The target is a peptidoglycan-binding lysin domain-containing protein from Janibacter hoylei, or possibly one domain of it. The site spans helices and a neighbouring loop, mixing aromatic rings and prolines with charged side chains. The binder is an antibody Fv, numbered sequentially along its heavy and light chains.

Target sequence: MVRRGDSLWSIVRAQLGPGATDAEIADAWPRWHAANARRVGPDPHLLLPGTRLVPPTDRHEPGTSPTTKGTP

Starting antibody: VH: EVQLVESGGSVVQPGRALRLSCAASGISLLSTWNYWVRQAPGKGLEWLGVITGRHGITYYADSVKGRFTISRDNSKNTLYLQMNSLRIEDTAVYYCAKADFTSSTGSMFLAVWGQGTTVTVSS VL: QSVLTQPRSVSGSPGQSVTISCTGTSSDVRYINYLSWYQQHPGKAPKFMIYDVSKRASGVPDRFSGSKSGNTASLIISGLQAEDEADYYCSSLSRGFRYVFGGGTQLTVL

Structure prediction before any mutation:
């Protein structure tokens, strides 16, 4: 749950843990935004307190080639 | 020391294609976001697109979407800009840039820039 | 869709202060909170100066400062020097992870 003063960046940082680099957070940030876009809208910096966020369900969702899912 | 060096700029005719390179040293391209930005003669800076870190997600400016493609070769630590269907208005200096982010909010800024490579599209 | 609007030019005399503004549309006010400034001398690549509206990049003199009010960010240059004559751009990450620059401001030092 989003608290006052939280950003999507800070939540991703917390989820990755204290050893996460800025590069690792930046790599995850668009995927977290995509998984929650309906809840937060298109602006990556806009986040309202009380919003419940879900982690990305697939590590390679945006920008990846289809694996076996698209092949009958 | 992080350095970015663009190359591949030349004089080409409208309708042609051109591929620019940006060789990175002092950092892996996978460890950050990398940008292409251009500046037409006497004009301002125009963002063209970005490729993100390990996942390689791309975003493009509407002005070049469908004509320009960003890619990279990780074994050469080199960023590319493939420019197809070039127009006279694509004449510019093309820069690559490396993003950094603030630890607290993820504010993004272009911390390191290459020197630029010049593309001239004329008949 | 969003545009960051800057004046085309500003001028000042050595030792004076100048302000360069950067205004977003009302729908883009939040982009102003994470705004950066770049300096560009003729024939050179842009140089990173300010991030997060008001925080100076390493090595940038403290006579460069930034602020905001409403949907307008300001770059303030005090104690103006001849080498400050350059173009200045504001920029921000925008909707859909697009990056936008202002149109640029040419600073002339008398």
């Amino acid at each position: 749950m989003v608290r006052r003063g939280d950003s999507l960046w800070s939540i991703v940082r917390a989820q990755l843990g204290p050893g996460a680099t800025d590069a690792e957070i930046a790599d995850a940030w668009p995927r977290w935004h995509a998984a929650n876009a309906r809840r937060v809208g298109p602006d990556p910096h806009l986040l309202l307190p009380g919003t419940r966020l879900v982690p990305p369900t697939d590590r390679h969702e945006p920008g990846t080639s289809p694996t076996t899912k698209g092949t009958p | 020391e992080v350095q970015l060096v663009e190359s591949g700029g030349s004089v080409v005719q409208p309708g042609r294609a051109l591929r620019l390179s940006c060789a990175a040293s002092g950092i892996s391209l996978l460890s950050t976001w990398n940008y292409w930005v251009r500046q037409a003669p006497g004009k301002g800076l125009e963002w063209l697109g970005v490729i993100t870190g390990r996942h390689g997600i791309t975003y493009y400016a509407d002005s070049v979407k469908g004509r320009f493609t960003i890619s990279r070769d990780n074994s050469k630590n080199t960023l590319y800009l493939q420019m197809n269907s070039l127009r006279i208005e694509d004449t510019a200096v093309y820069y690559c840039a490396k993003a950094d982010f603030t630890s607290s909010t993820g504010s993004m800024f272009l911390a390191v820039w290459g020197q630029g490579t010049t593309v001239t599209v004329s008949s | 869709q969003s545009v960051l609007t800057q004046p085309r030019s500003v001028s000042g005399s050595p030792g004076q202060s100048v302000t360069i503004s950067c205004t977003g549309t009302s729908s883009d006010v939040r982009y102003i909170n994470y705004l950066s400034w770049y300096q560009q001398h003729p024939g050179k690549a842009p140089k990173f100066m300010i991030y997060d509206v008001s925080k100076r990049a390493s090595g940038v003199p403290d006579r460069f400062s930034g602020s905001k009010s409403g949907n307008t960010a300001s770059l303030i240059i005090s104690g103006l020097q001849a080498e400050d004559e350059a173009d200045y751009y504001c920029s921000s990450l925008s909707r859909g992870f697009r990056y936008v620059f202002g149109g640029g401001t040419q600073l002339t030092v008398l």

Every structure and every change in binding here is computed, with a model judging predicted interfaces in place of any measurement. Each mutant is compared with the baseline, the best design so far. Mutated residues are marked heavy or light, and residues without a chain label belong to the target.

What does heavy p.Trp33Asp + heavy p.Ser107Thr + light p.Tyr31Trp do? Heavy Trp33, in CDR-H1, lies against Ala26, Trp29 and Pro30 and hydrogen-bonds to the Ala26 backbone. Heavy Ser107 only grazes His45, and light Tyr31 brushes Asp43.

Prediction: The mutant ranks worse, and the model cannot place it confidently. Putting a small acid on a nonpolar patch beside Asp27 is a plausible cause, though the other mutations may contribute.

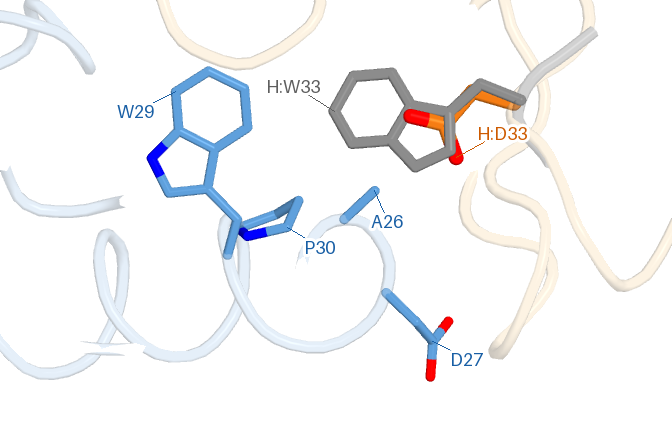
Heavy p.Trp33Asp overlaid on the baseline pose near Ala26, Asp27, Trp29 and Pro30, with the old side chain gray, the new one orange and target residues blue. These views use one predicted model apiece and draw its polar contacts as dashes; the description keeps to bonds found in a majority of the models.

How does heavy p.Tyr59Arg + light p.Tyr34Leu + light p.Phe97Glu fare? Heavy Tyr59 skims Pro30, and light Tyr34 rests on His45. Light Phe97, in CDR-L3, nestles among Trp29, Pro30, His33 and Pro44.

Prediction: This is a poorer predicted binder, with no reliable pose. Three aromatics go at once, but burying glutamate among those four target rings looks especially costly.

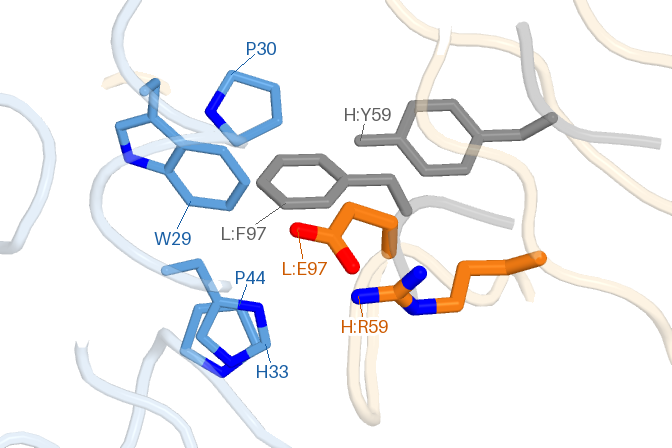
Light p.Phe97Glu and heavy p.Tyr59Arg with Trp29, Pro30, His33 and Pro44.

What about heavy p.Phe101Val + light p.Arg30Tyr + light p.Phe97Tyr? Heavy Phe101, in CDR-H3, covers Trp9, Ala26 and Trp29. Light Arg30 leans on Leu46, and light Phe97 sits in its cluster of rings.

Prediction: The mutant is inferior by the score, and its placement is uncertain. Valine may be too short to span two tryptophans, and tyrosine's hydroxyl may fit the cluster poorly.

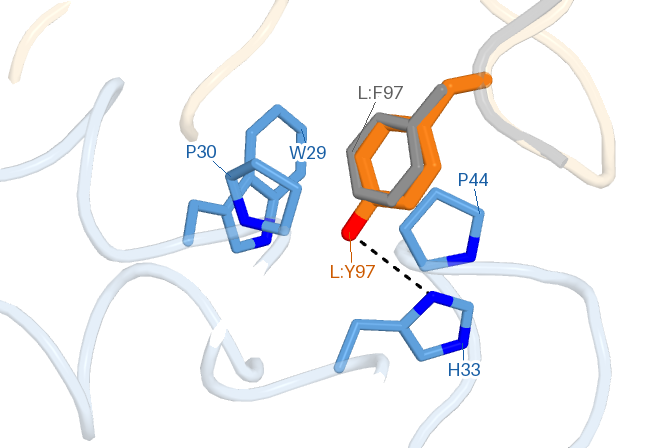
Light p.Phe97Tyr among Trp29, Pro30, His33 and Pro44.

What happens with heavy p.Phe101Ile + light p.Phe97Ile? Both phenylalanines touch Trp29, and between them they also cover Trp9, Ala26, Pro30, His33 and Pro44.

Prediction: It ranks worse, without a trustworthy pose. Isoleucine is hydrophobic too, so at least one position probably needs the reach or flat face of a ring.

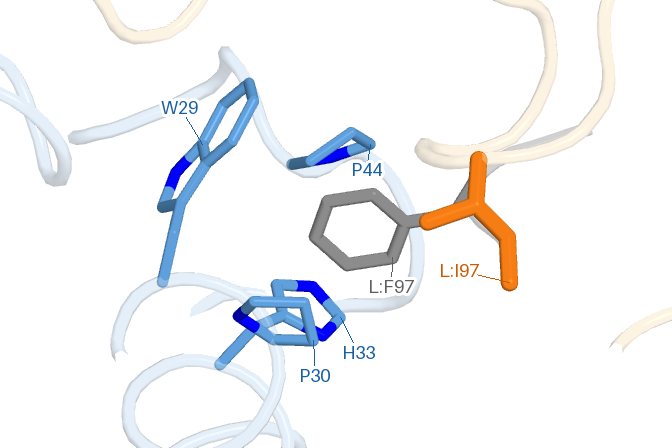
Light p.Phe97Ile overlaid on the baseline pose with Trp29, Pro30, His33 and Pro44.

Where does heavy p.Ser31Leu + light p.Leu93Thr land? Heavy Ser31 has a glancing contact with Ala23, while light Leu93 presses on Trp29.

Prediction: It ranks about level, so the starting design remains the baseline. Heavy Leu31 still only grazes Ala23, light Thr93 leaves Trp29 and brushes His45, and heavy Trp33 loses its bond to Ala26. These contacts seem to carry little weight.

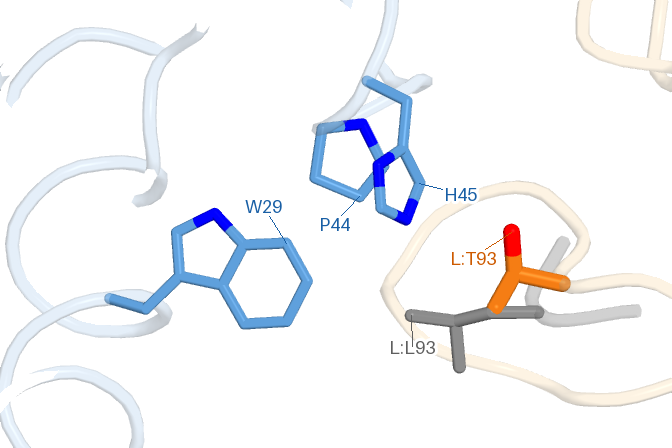
Light p.Leu93Thr beside Trp29, Pro44 and His45.

What comes of light p.Arg30Ile + light p.Tyr34Gln? These CDR-L1 residues lie against Leu46 and His45, respectively.

Prediction: The score is essentially unchanged, and the baseline stays. Light Ile30 keeps the Leu46 contact, while light Gln34 stays against His45 and adds a hydrogen bond to it. This edge appears to accept quite different side chains.

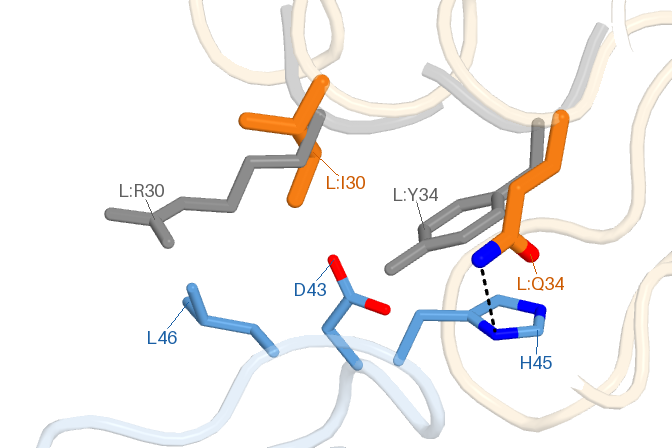
Light p.Arg30Ile and light p.Tyr34Gln near Asp43, His45 and Leu46.

How does heavy p.Ile57Asp + light p.Gly96Tyr compare? Heavy Ile57, in CDR-H2, just reaches Pro30 and Arg31. Light Gly96, in CDR-L3, makes a backbone-to-backbone hydrogen bond with Pro42.

Prediction: This is a better predicted binder and becomes the baseline. Heavy Asp57 forms a salt bridge with Arg31, and light Tyr96 keeps the backbone bond while laying its ring against His33 and Pro42. Heavy His55 also gains a bond to the Asp27 backbone. Charge pairing and added ring contact could both help.

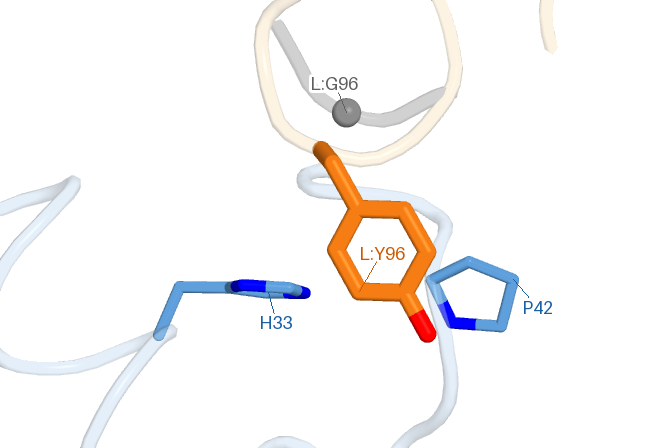
Light p.Gly96Tyr with His33 and Pro42.

What is the effect of heavy p.Thr52Val + light p.Arg95Lys? Heavy Thr52 lightly touches Asp27 and Pro30, and light Arg95 rests on Pro42.

Prediction: The mutant is inferior by the score. Light Lys95 still meets Pro42 and heavy Val52 grazes Ala26 and Pro30, but the heavy His55 backbone loses its bond to Asp27. Removing threonine's hydroxyl may unsettle CDR-H2, although lysine could share the blame.

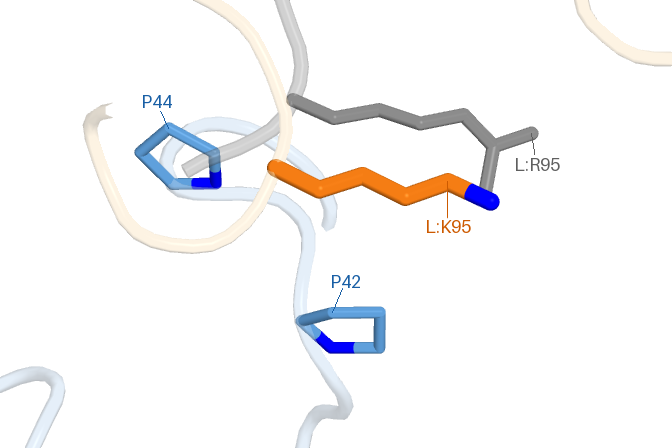
Light p.Arg95Lys near Pro42 and Pro44.

And heavy p.Trp33Leu + light p.Arg30Tyr? Heavy Trp33 spans Ala26, Trp29 and Pro30, bonding to the Ala26 backbone, while light Arg30 contacts Leu46.

Prediction: It ranks worse. Heavy Leu33 reaches only Ala26, whereas light Tyr30 keeps Leu46 and adds Asp43. Around Asp27, heavy Thr52 gains packing and a hydrogen bond, but heavy Arg54 and heavy His55 each lose a bond. Leucine probably cannot replace the broad indole.

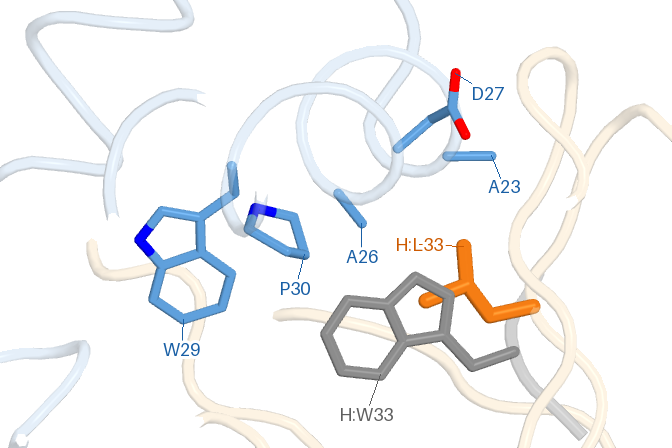
Heavy p.Trp33Leu with Ala23, Ala26, Asp27, Trp29 and Pro30.

What does heavy p.Thr105Ile + heavy p.Gly106Ala bring? Both CDR-H3 residues skim Trp9 and His45, and the glycine also brushes Trp29.

Prediction: This is a far poorer predicted binder that the model cannot settle on the target. Such faint contacts do not explain the drop. The loop may need glycine's flexibility or lack room for extra bulk.

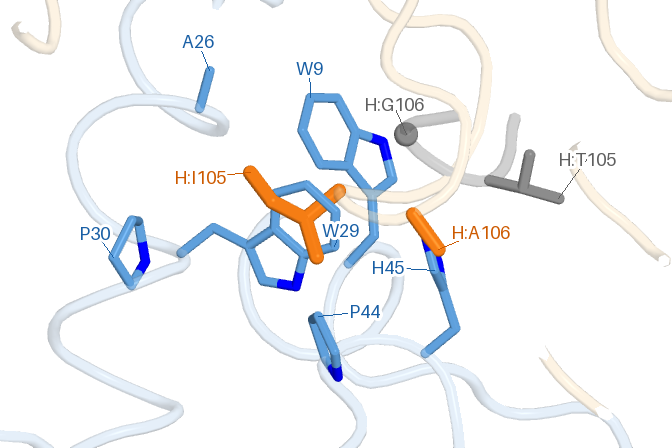
Heavy p.Thr105Ile and heavy p.Gly106Ala overlaid on the baseline pose with Trp9, Ala26, Trp29, Pro30, Pro44 and His45.

How about light p.Leu35Val + light p.Arg95Gly? Light Leu35 has no consistent target contact, and light Arg95 lies against Pro42.

Prediction: The mutant ranks far worse, with no dependable pose. Glycine removes the side chain on Pro42 and may loosen CDR-L3, while valine could alter the support beneath the light chain loops.

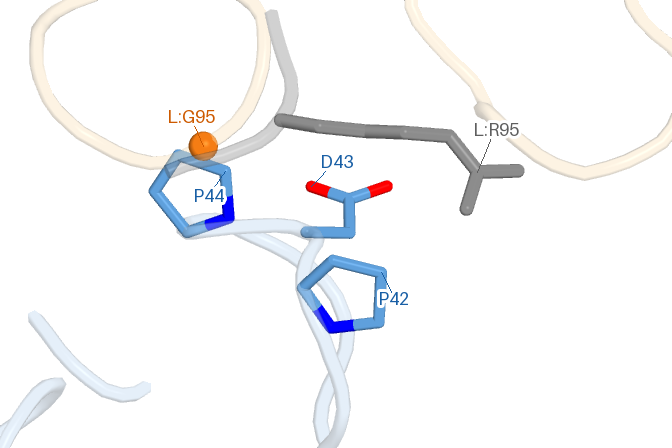
Light p.Arg95Gly overlaid on the baseline pose beside Pro42, Asp43 and Pro44.

What follows from heavy p.His55Tyr + heavy p.Tyr59Phe + heavy p.Ser103Asn? Heavy His55 contacts Arg31 and bonds to Asp27 through both backbone and side chain. Heavy Tyr59 now rests on Pro30. Heavy Ser103 makes backbone bonds to Trp9 and Arg13, plus a hydrogen bond to Asp22.

Prediction: The mutant is superior by the score and takes over as baseline. Heavy Tyr55 retains only its backbone bond to Asp27 but lies across Asp27, Ala28 and Arg31. Heavy Phe59 stays on Pro30, and heavy Asn103 keeps serine's bonds while packing against Asp22. Heavy Trp33 shifts its bond from Ala26 to Asp27 and leaves Trp29. Broader coverage of the helix may outweigh the lost bonds, though no single mutation can take the credit.

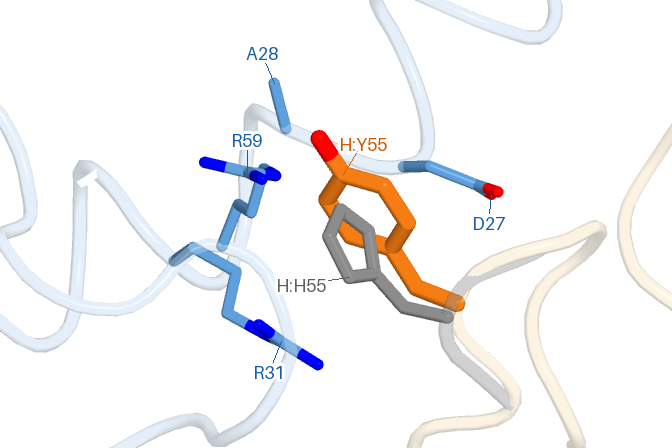
Heavy p.His55Tyr with the target's Asp27, Ala28 and Arg31.

What does light p.Tyr96His + light p.Phe97Val change? Light Tyr96 covers His33 and Pro42, with a backbone bond to the proline. Light Phe97 sits among Trp29, Pro30, His33 and Pro44.

Prediction: The mutant is far inferior by the score and cannot be positioned with confidence. Shrinking both neighbours probably strips away much of CDR-L3's packing surface.

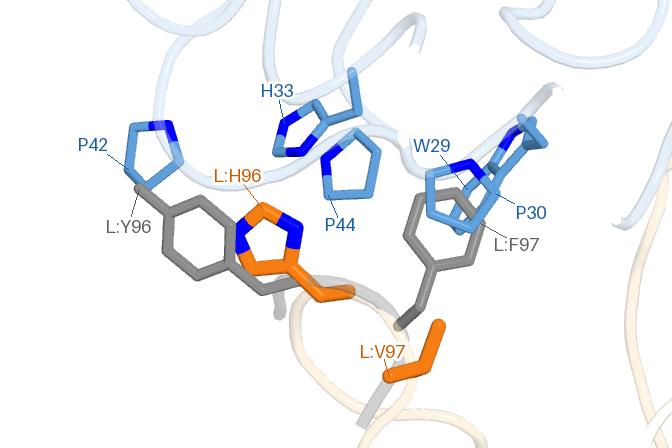
Light p.Tyr96His and light p.Phe97Val with Trp29, Pro30, His33, Pro42 and Pro44.

Where does heavy p.Asp57Leu + light p.Tyr96Lys rank? Heavy Asp57 pairs with Arg31, and light Tyr96 lies on His33 and Pro42.

Prediction: It ranks far worse, and no convincing pose emerges. Leucine cannot form the salt bridge and lysine has no flat face to offer, so either loss, or both, could be responsible.

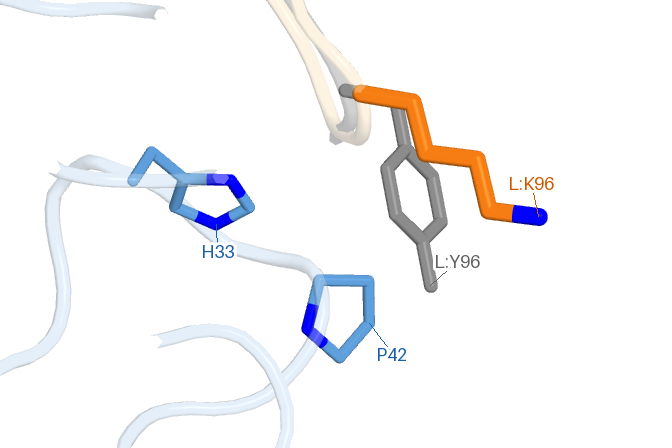
Light p.Tyr96Lys beside His33 and Pro42.

How does heavy p.Asn103Ser + light p.Tyr96Trp perform? Heavy Asn103 bonds to Trp9, Arg13 and Asp22, also packing against the last. Light Tyr96 contacts His33 and Pro42.

Prediction: It is a better predicted binder and the new baseline. Light Trp96 keeps the backbone bond to Pro42 and extends its coverage to Ala37 and Gly41. Nearby, light Asp28 meets Pro42 and the light Arg30 backbone bonds to Asp43. The restored heavy Ser103 keeps asparagine's hydrogen bonds, though heavy Ser104 loses one to Arg13. The larger ring is the likelier source of the gain, but it is not tested alone.

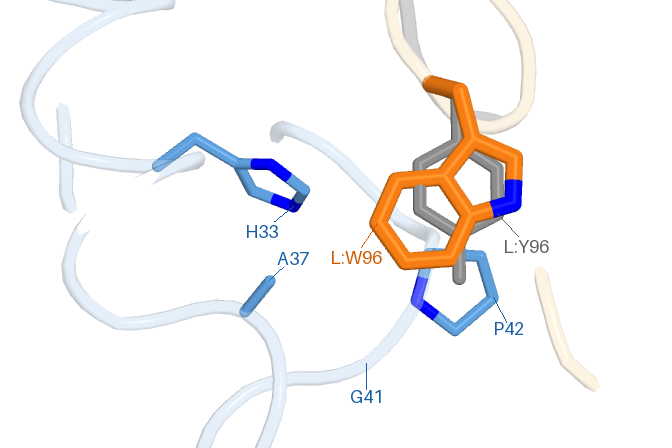
Light p.Tyr96Trp with His33, Ala37, Gly41 and Pro42.

What results from heavy p.Asp57Ile + light p.Trp96Tyr? Heavy Asp57 holds the salt bridge to Arg31, and light Trp96 spans His33, Ala37, Gly41 and Pro42.

Prediction: This is a far poorer predicted binder. Heavy Ile57 merely grazes Pro30 and Arg31, and light Tyr96 no longer reaches Ala37 or Gly41. Heavy Trp33 and heavy Ser103 lose their bonds to Asp27 and Asp22, and heavy Tyr55 leaves Ala28. Since tyrosine serves in earlier baselines, the missing salt bridge probably accounts for much of the drop.

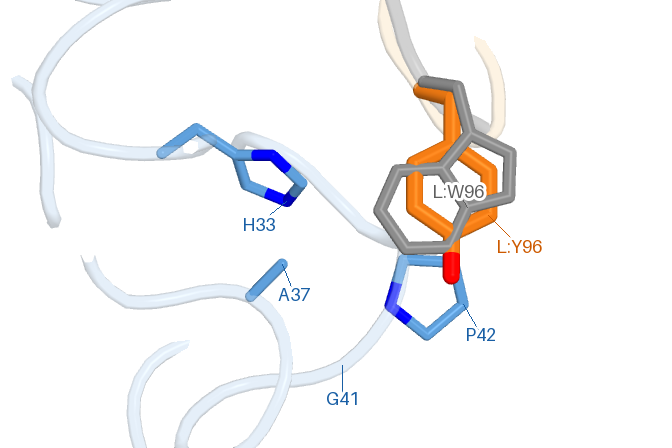
Light p.Trp96Tyr near His33, Ala37, Gly41 and Pro42.

The best design overall carries heavy p.His55Tyr + heavy p.Ile57Asp + heavy p.Tyr59Phe + light p.Gly96Trp. It ranks far better than the start, and its predicted interface is moderately confident.

Final antibody: VH: EVQLVESGGSVVQPGRALRLSCAASGISLLSTWNYWVRQAPGKGLEWLGVITGRYGDTFYADSVKGRFTISRDNSKNTLYLQMNSLRIEDTAVYYCAKADFTSSTGSMFLAVWGQGTTVTVSS VL: QSVLTQPRSVSGSPGQSVTISCTGTSSDVRYINYLSWYQQHPGKAPKFMIYDVSKRASGVPDRFSGSKSGNTASLIISGLQAEDEADYYCSSLSRWFRYVFGGGTQLTVL

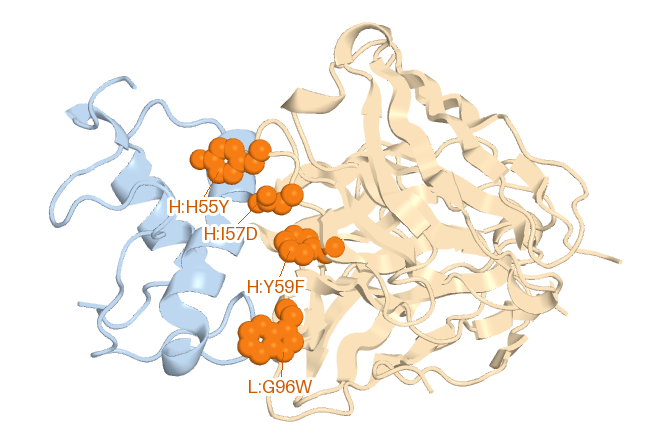
The final complex, with the target pale blue, the antibody pale orange and side chains that differ from the start as orange spheres.

The predictions favor broad aromatic faces against this target's rings, with the caveat that every mutant changes more than one position. Heavy Phe101 covers Trp9, Ala26 and Trp29, heavy Trp33 covers Ala26 and Pro30, and light Phe97 fits among Trp29, Pro30, His33 and Pro44. Light position 96 does best with tryptophan, reaching from His33 to Pro42 while keeping its backbone bond.

Around those rings, the predictions favor an acid at heavy 57 facing Arg31, with tyrosine at heavy 55 and phenylalanine at heavy 59 along the helix. They also favor preserving the backbone bonds from CDR-H2 to Asp27 and from heavy Ser103 to Trp9 and Arg13. Light positions 30, 34 and 93 appear more forgiving. The changes to avoid are shrinking or charging the central aromatics, making heavy 57 nonpolar, enlarging heavy Thr105 and heavy Gly106 together, and trimming light Leu35 and light Arg95 together.